The target was an oxidoreductase from Magnetospirillum gryphiswaldense.

Target sequence: MSRVRLFMAASVDGYIATADGCLDWLEPYDGSDFGYDRLMAEVEVVVVGRTTFDLIAGFPAWPYPGKRVVVLTHRPLLSPPAGVECHAGDVAALTERLRRQCSADIFIDGGAQTVRAFLDADLIDHLDLFTIPILLGQGIPRFLPSRRRTSLRLADSETMAQGVVRSTYLRP

Starting minibinder sequence: SDADDAVLAFDKRTNVYYRRDADGEFRRVLKTGKKLSGFLLHALLILLSSRPPPPSDPPVDLKDEDRFQFIRYR

Here is the predicted structure of the unmutated complex.
């Protein structure tokens, strides 16, 4: 069964970046992939928002070789790369379609609005959350405010290098 | 120039990413190793989908365009 997955790091106090938009606090952890290669090996489809797509389309190297990519947008893509498609409807309809079409997992790679849309629709099956051992004090929160409270079940946790803790949460 | 429209600049000599702020000036965001890991890429993409940060530090002058890889929305 295809799982709809998140893969995210944050500080102990729940921020993904400093208030002024800096990621310097993650620099000591560069050189560890924290299971990203395994995630990508298990994933068939990546879902991104339009702003995220427009940015990665400008990167010198495509980050999702061999993956199907779905861009959440009401504006058509002009000349999209092979394997890239648009979706303008709700994310529940998309998820139902992808689960019928796919045998491997679906990765929600952001941005924050896309993640919120999936959380609001209760569509996330698997969360790999990485807690970095720092209190940032303030910053950009990991999640935007959501319309719903979502219960999770801790399936596994692991203390990793440099004091990072991975927690894997599933549906109850 | 390529810098005029860019939202992100990568310094090929130091492996530092800079993001354009609300005033249009570049600010340091992230230093990487030999490649941008998937977990850092995810963090960067989430950050870049938010509003540009307010000006808070002295801007970085990116006049040597051969040194920088400029990234813009497509």
């Amino acid at each position: 069964m295809s799982r709809v997955r998140l893969f995210m790091a944050a500080s102990v106090d729940g921020y993904i970046a400093t208030a002024d938009g800096c990621l310097d606090w993650l620099e000591p952890y560069d050189g560890s992939d924290f299971g990203y290669d395994r995630l990508m090996a298990e994933v068939e489809v990546v879902v991104v928002g339009r702003t995220t797509f427009d940015l990665i389309a400008g990167f010198p190297a495509w980050p999702y070789p061999g993956k199907r990519v779905v861009v959440l947008t009401h504006r058509p893509l002009l000349s999209p790369p092979a394997g890239v498609e648009c979706h303008a409807g709700d994310v529940a309809a998309l998820t139902e379609r992808l689960r019928r079409q796919c045998s491997a997992d679906i990765f929600i790679d952001g941005g924050a609005q896309t993640v919120r849309a999936f959380l609001d629709a209760d569509l996330i099956d698997h969360l790999d959350l990485f807690t970095i051992p720092i209190l940032l004090g303030q910053g950009i929160p990991r999640f935007l405010p959501s319309r719903r409270r979502t219960s999770l079940r801790l399936a596994d946790s692991e203390t990793m290098a440099q004091g990072v803790v991975r927690s894997t949460y599933l549906r109850p | 120039s390529d810098a005029d429209d860019a939202v992100l600049a990568f310094d090929k000599r130091t492996n530092v990413y800079y993001r354009r702020d609300a005033d249009g000036e570049f600010r340091r965001v992230l230093k990487t190793g030999k490649k941008l890991s998937g977990f850092l890429l995810h963090a960067l993409l989430i950050l870049l989908s938010s509003r540009p940060p307010p000006p808070s530090d002295p801007p970085v002058d990116l006049k040597d365009e051969d040194r920088f890889q400029f990234i813009r929305y497509r």

All structures and binding effects below were computed rather than measured, and may be mistaken.

The first variant carried P53Y, in a binder loop where proline rested against target D20. Following this mutation, the binder was predicted to bind about as strongly as before. Tyrosine also reached target A19, G21 and I140, but binder I46 lost contact with target I16, possibly offsetting the gain. The starting sequence remained the best design so far.

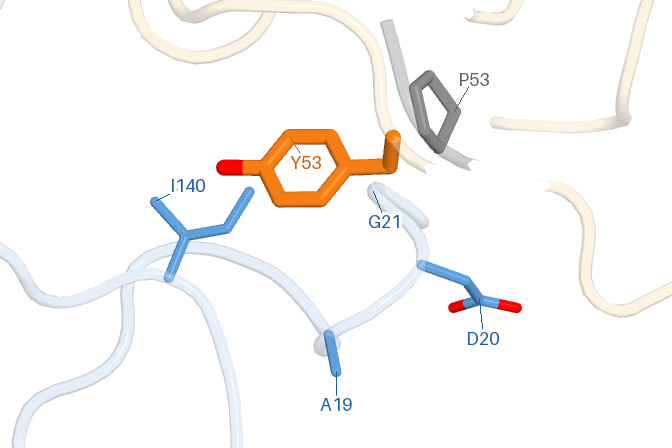
Binder P53Y near target A19, D20, G21 and I140, with the old side chain in gray, the new one in orange and target residues in blue. In every panel, a dashed line is a polar contact in that particular model; the text counts only contacts that most of the models share.

Q69F replaced a glutamine in the binder's fourth strand that lay against target P60. Predicted engagement with the target was preserved. Phenylalanine met the same proline and found no further partner, so the ring apparently added little. It was not kept.

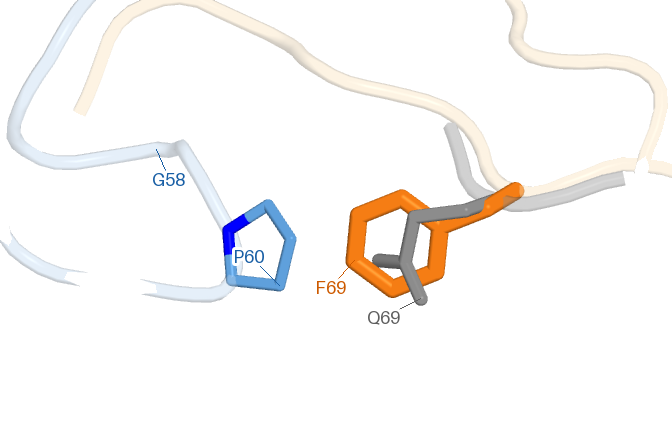
Binder Q69F beside target G58 and P60.

L30G/I71A shortened two binder strand residues: L30 had contacted target L23, and I71 target G58, F59 and P60. The modelled outcome was a greatly destabilized complex. G30 only grazed target E27, A71 met target L55 and G58 but not F59 or P60, and binder R74 lost its backbone hydrogen bond with target D54. Lost hydrophobic burial was a plausible cause, although the two effects could not be separated. Both mutations were discarded.

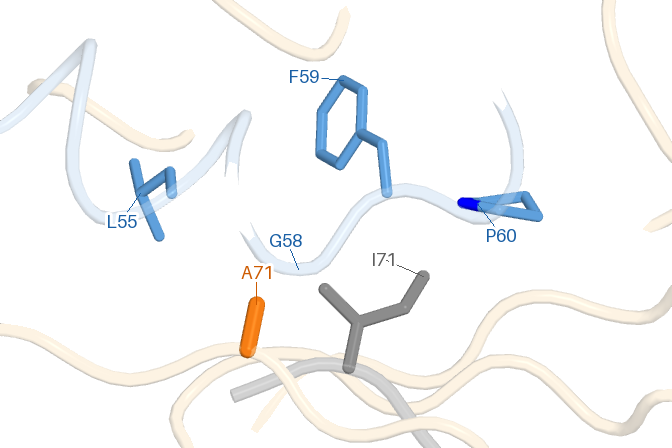
Binder I71A with target L55, G58, F59 and P60.

R28H/K31D altered the binder's third strand, where R28 formed a salt bridge with target E27 and K31 bonded to E27 through its backbone. With these mutations, the binder was predicted to bind more weakly. D31 kept the backbone hydrogen bond, but H28 only brushed target C22, D24 and E27. Losing the salt bridge and adding negative charge beside an acidic patch could each have contributed. Neither change was retained.

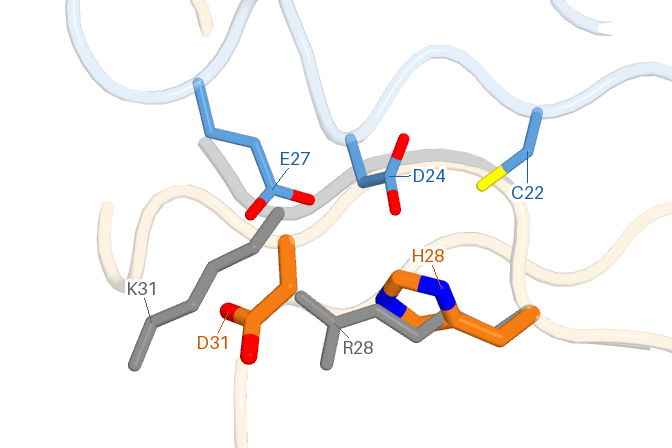
Binder R28H/K31D near target C22, D24 and E27.

K34G/Y73L changed two binder loop residues. K34 had no persistent partner, whereas Y73 lay against target T51, D54 and L55. Computed engagement with the target was enhanced. L73 retained T51 and L55 but left D54, and G34 lightly touched target D30. Nearby contacts shifted, with binder F10, L36 and S37 meeting target P60, F59 and Y36, respectively, while binder L8 and L41 left F59. Leucine may have fitted its patch better, or glycine may have relaxed the loop before the helix; neither was tested alone. This variant became the best design so far.

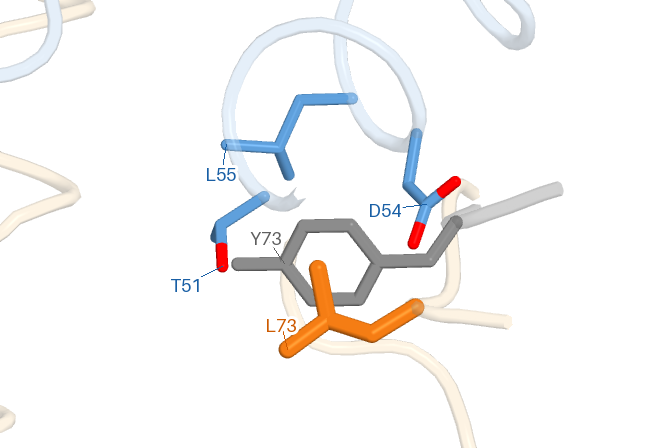
Binder Y73L with target T51, D54 and L55.

Y17D replaced a tyrosine in the binder's second strand that had only marginal contact with target P60. The mutation was predicted to destabilize the complex severely, and it was dropped. The binder could no longer be placed reliably on the target. So slight a contact did not explain this, but tyrosine may have supported the binder's own fold, or aspartate may have been poorly tolerated near nonpolar target F59 and P60.

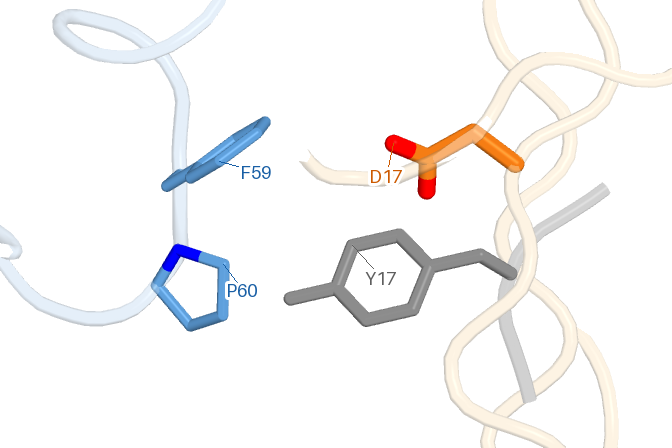
Binder Y17D near target F59 and P60, with the variant superimposed on the earlier design's pose.

L45R/L48M fell in the binder helix, where L45 contacted target T52 and D109, and L48 contacted target L55. Following these mutations, the binder was expected to bind far more weakly. M48 still met L55, and R45 formed a salt bridge and a hydrogen bond with D109. However, binder H42 lost its bond to the D109 backbone, and binder L41 left target Y64. Burying a charge may have cost more than the salt bridge returned, though this variant alone could not establish that. It was rejected.

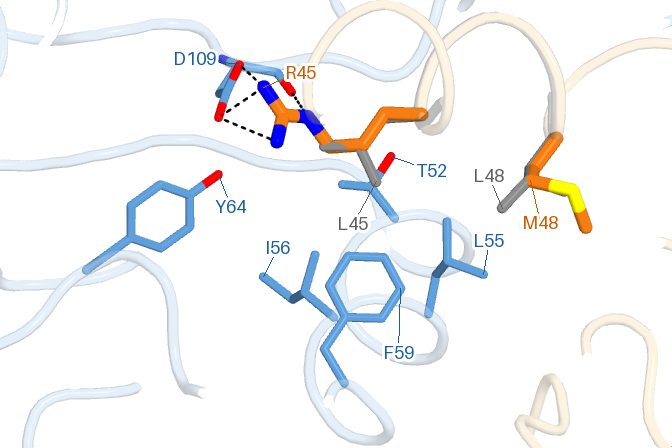
Binder L45R/L48M among target T52, L55, I56, F59, Y64 and D109.

P53Y/Q69F combined the first two mutations on the best design so far. Here binder P53 touched target D20 and G21, and binder Q69 both contacted target P60 and hydrogen-bonded to the backbone of target G58. Predicted engagement was impaired. Y53 added target I140, but F69 could not make the hydrogen bond, and the contacts that binder F10, L36 and S37 had acquired disappeared. Mutations that were individually neutral in the starting design may thus have disturbed an arrangement it had lacked. The pair was set aside.

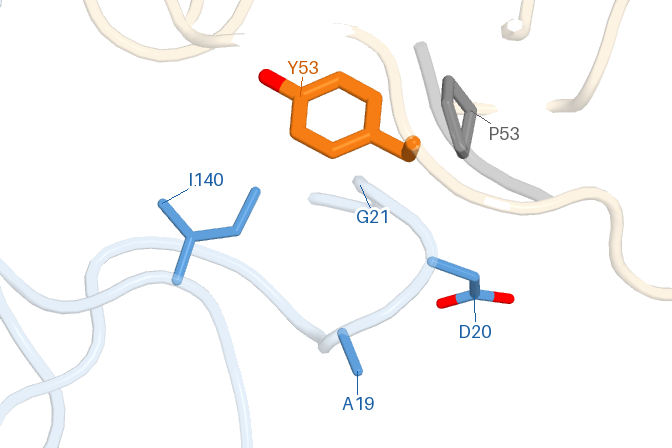
Binder P53Y beside target A19, D20, G21 and I140.

L45K changed only the helix leucine that lay against target T52 and D109. The computed outcome was a strongly destabilized complex. Lysine formed a salt bridge with D109 and hydrogen bonds to its backbone and to target Y64. Yet, as with arginine, the binder H42 bond to the D109 backbone and the binder L41 contact with Y64 were lost. The new polar bonds probably failed to repay the removal of water from the charge and the disruption of its neighbors. Leucine was retained.

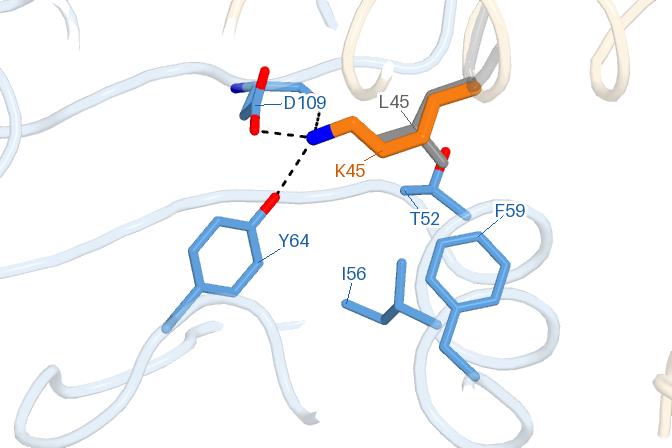
Binder L45K with target T52, I56, F59, Y64 and D109.

K31F/L45K paired that same helix mutation with replacement of binder K31, whose backbone bonded to target E27. With both, the binder was predicted to bind much more weakly. F31 kept the backbone bond and leaned against E27, while K45 again paired with target D109 and the same neighboring contacts were lost. L45K was probably sufficient to explain the result, and the variant was not carried forward.

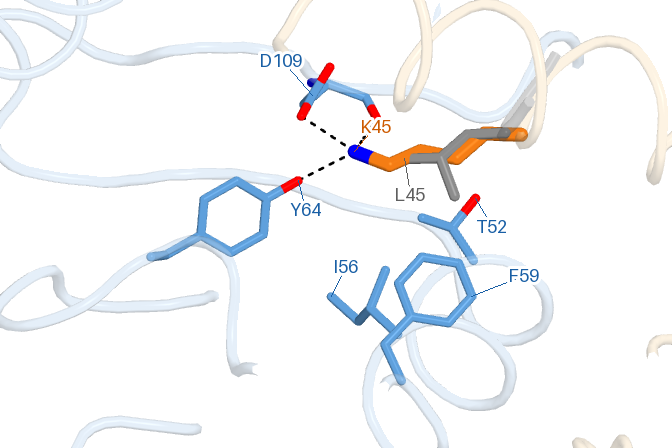
Binder L45K in the K31F/L45K variant, with target T52, I56, F59, Y64 and D109.

L40K replaced a binder helix leucine that contacted target L26 and D30. Modelled engagement was essentially preserved. Lysine still lay along L26 and hydrogen-bonded to the backbones of target E27 and Y29, while binder G33 lost its bond to D30. Its hydrocarbon stem apparently stood in for leucine, with the amine accommodated by an acidic stretch of the target. The best design so far was unchanged.

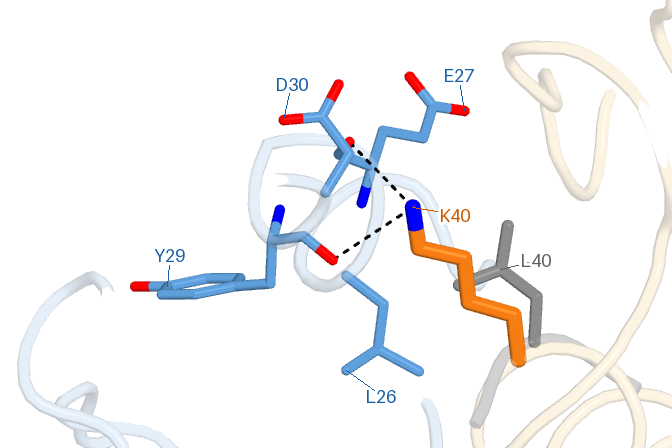
Binder L40K beside target L26, E27, Y29 and D30.

K31H/L41D altered binder K31, bonded through its backbone to target E27, and binder L41, which rested against target P63 and Y64. The pair was predicted to destabilize the complex severely and was discarded. No dependable bound arrangement emerged. Aspartate against proline and tyrosine rings was the likelier cause, since position 31 had kept its backbone bond with other side chains, but neither mutation was isolated.

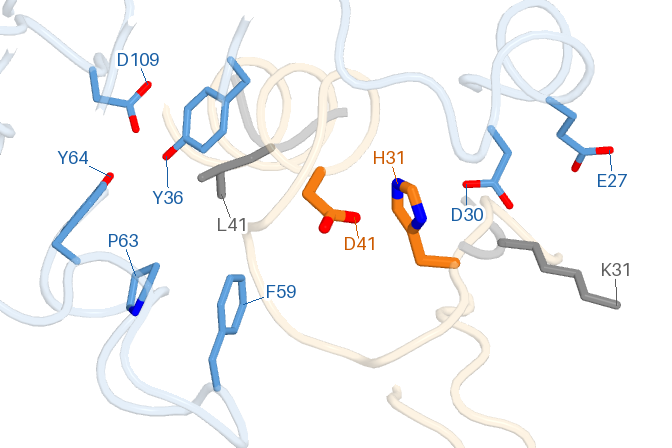
Binder K31H/L41D and target E27, D30, Y36, F59, P63, Y64 and D109.

L48M was next made alone, at the helix position facing target L55. Following this mutation, the binder was predicted to bind more strongly. Methionine kept the L55 contact, and binder L44 gained one with target F59. The flexible, unbranched side chain may have let the helix settle more closely against this hydrophobic patch. The result also pointed to arginine as the liability in L45R/L48M. This variant became the best design so far.

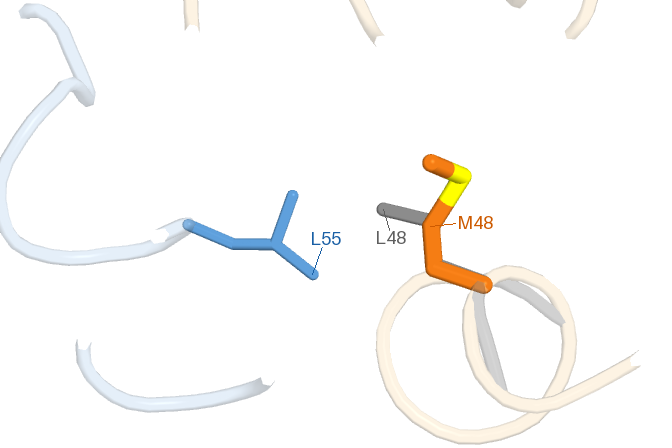
Binder L48M against target L55.

I46T replaced a binder helix isoleucine touching target I16, G111 and A112. Computed engagement was about the same. Threonine retained only I16, suggesting that the other contacts contributed little and that a smaller branched residue sufficed. The mutation was not adopted.

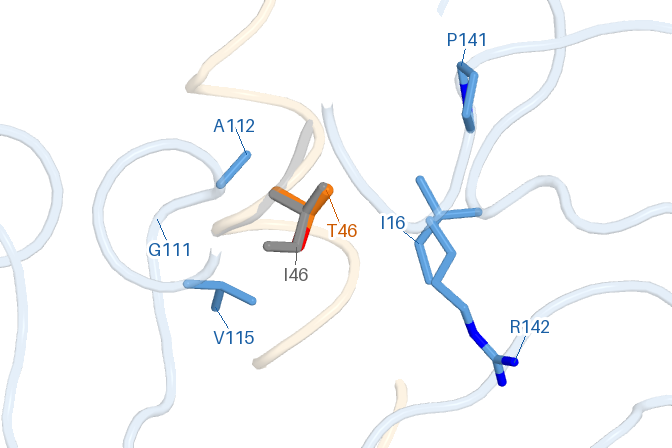
Binder I46T near target I16, G111, A112, V115, P141 and R142.

S50A/P53Y changed the binder loop after the helix, where S50 grazed target I140 and P53 touched target D20. The predicted outcome was a less stable complex. A50 had no persistent partner, Y53 contacted D20 and I140, and binder S49 lost its contact with target A112. The end of the helix may have shifted, although the responsible mutation could not be identified. Neither was kept.

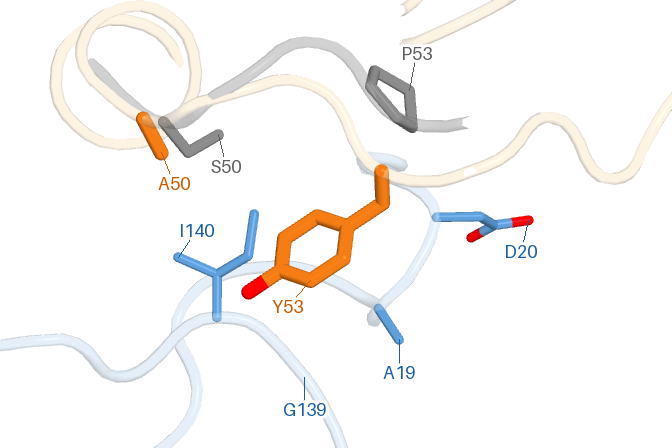
Binder S50A/P53Y near target A19, D20, G139 and I140.

The best design overall carried K34G/Y73L/L48M. It was predicted to bind far better than the starting design, through a confidently modelled interface.

Final sequence: SDADDAVLAFDKRTNVYYRRDADGEFRRVLKTGGKLSGFLLHALLILMSSRPPPPSDPPVDLKDEDRFQFIRLR

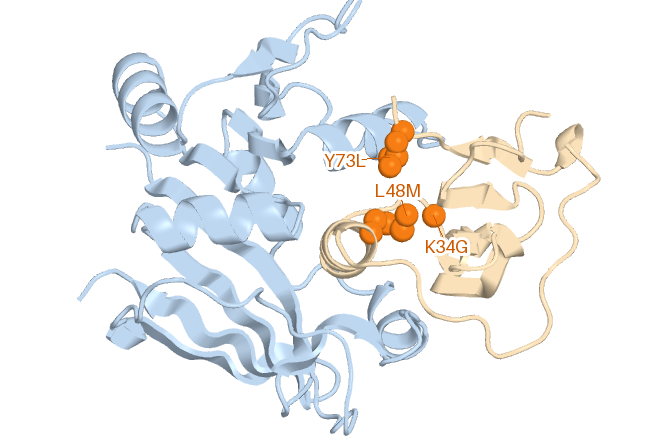
The final complex, with the target in pale blue, the binder in pale orange and side chains that differ from the start as orange spheres.

For this target, the predictions favored a largely hydrophobic binder helix, with L41 against target P63 and Y64, an uncharged L45 against target T52 and D109, and methionine rather than leucine at position 48 against target L55. Binder F39, in a pocket including target F7, F34 and F130, and binder H42, hydrogen-bonded to target D109, also carried the modelled interface but were never varied. Around the helix, the favored design kept nonpolar L30 on target L23, nonpolar I71 and L73 around target L55, a flexible G34, positive R28 opposite target E27, and Q69 bonded to the target G58 backbone. Support for these came mainly from combined mutations.

Lysine at binder position 40 and threonine at 46 were tolerated without predicted gain. The predictions argued against positive charge at 45, aspartate at 17 and probably at 41, shrinking 30 and 71 together, and making the third strand more acidic. Tyrosine at 53 never brought a predicted improvement, and it showed, as did the salt bridges at 45, that added contacts need not mean stronger computed binding.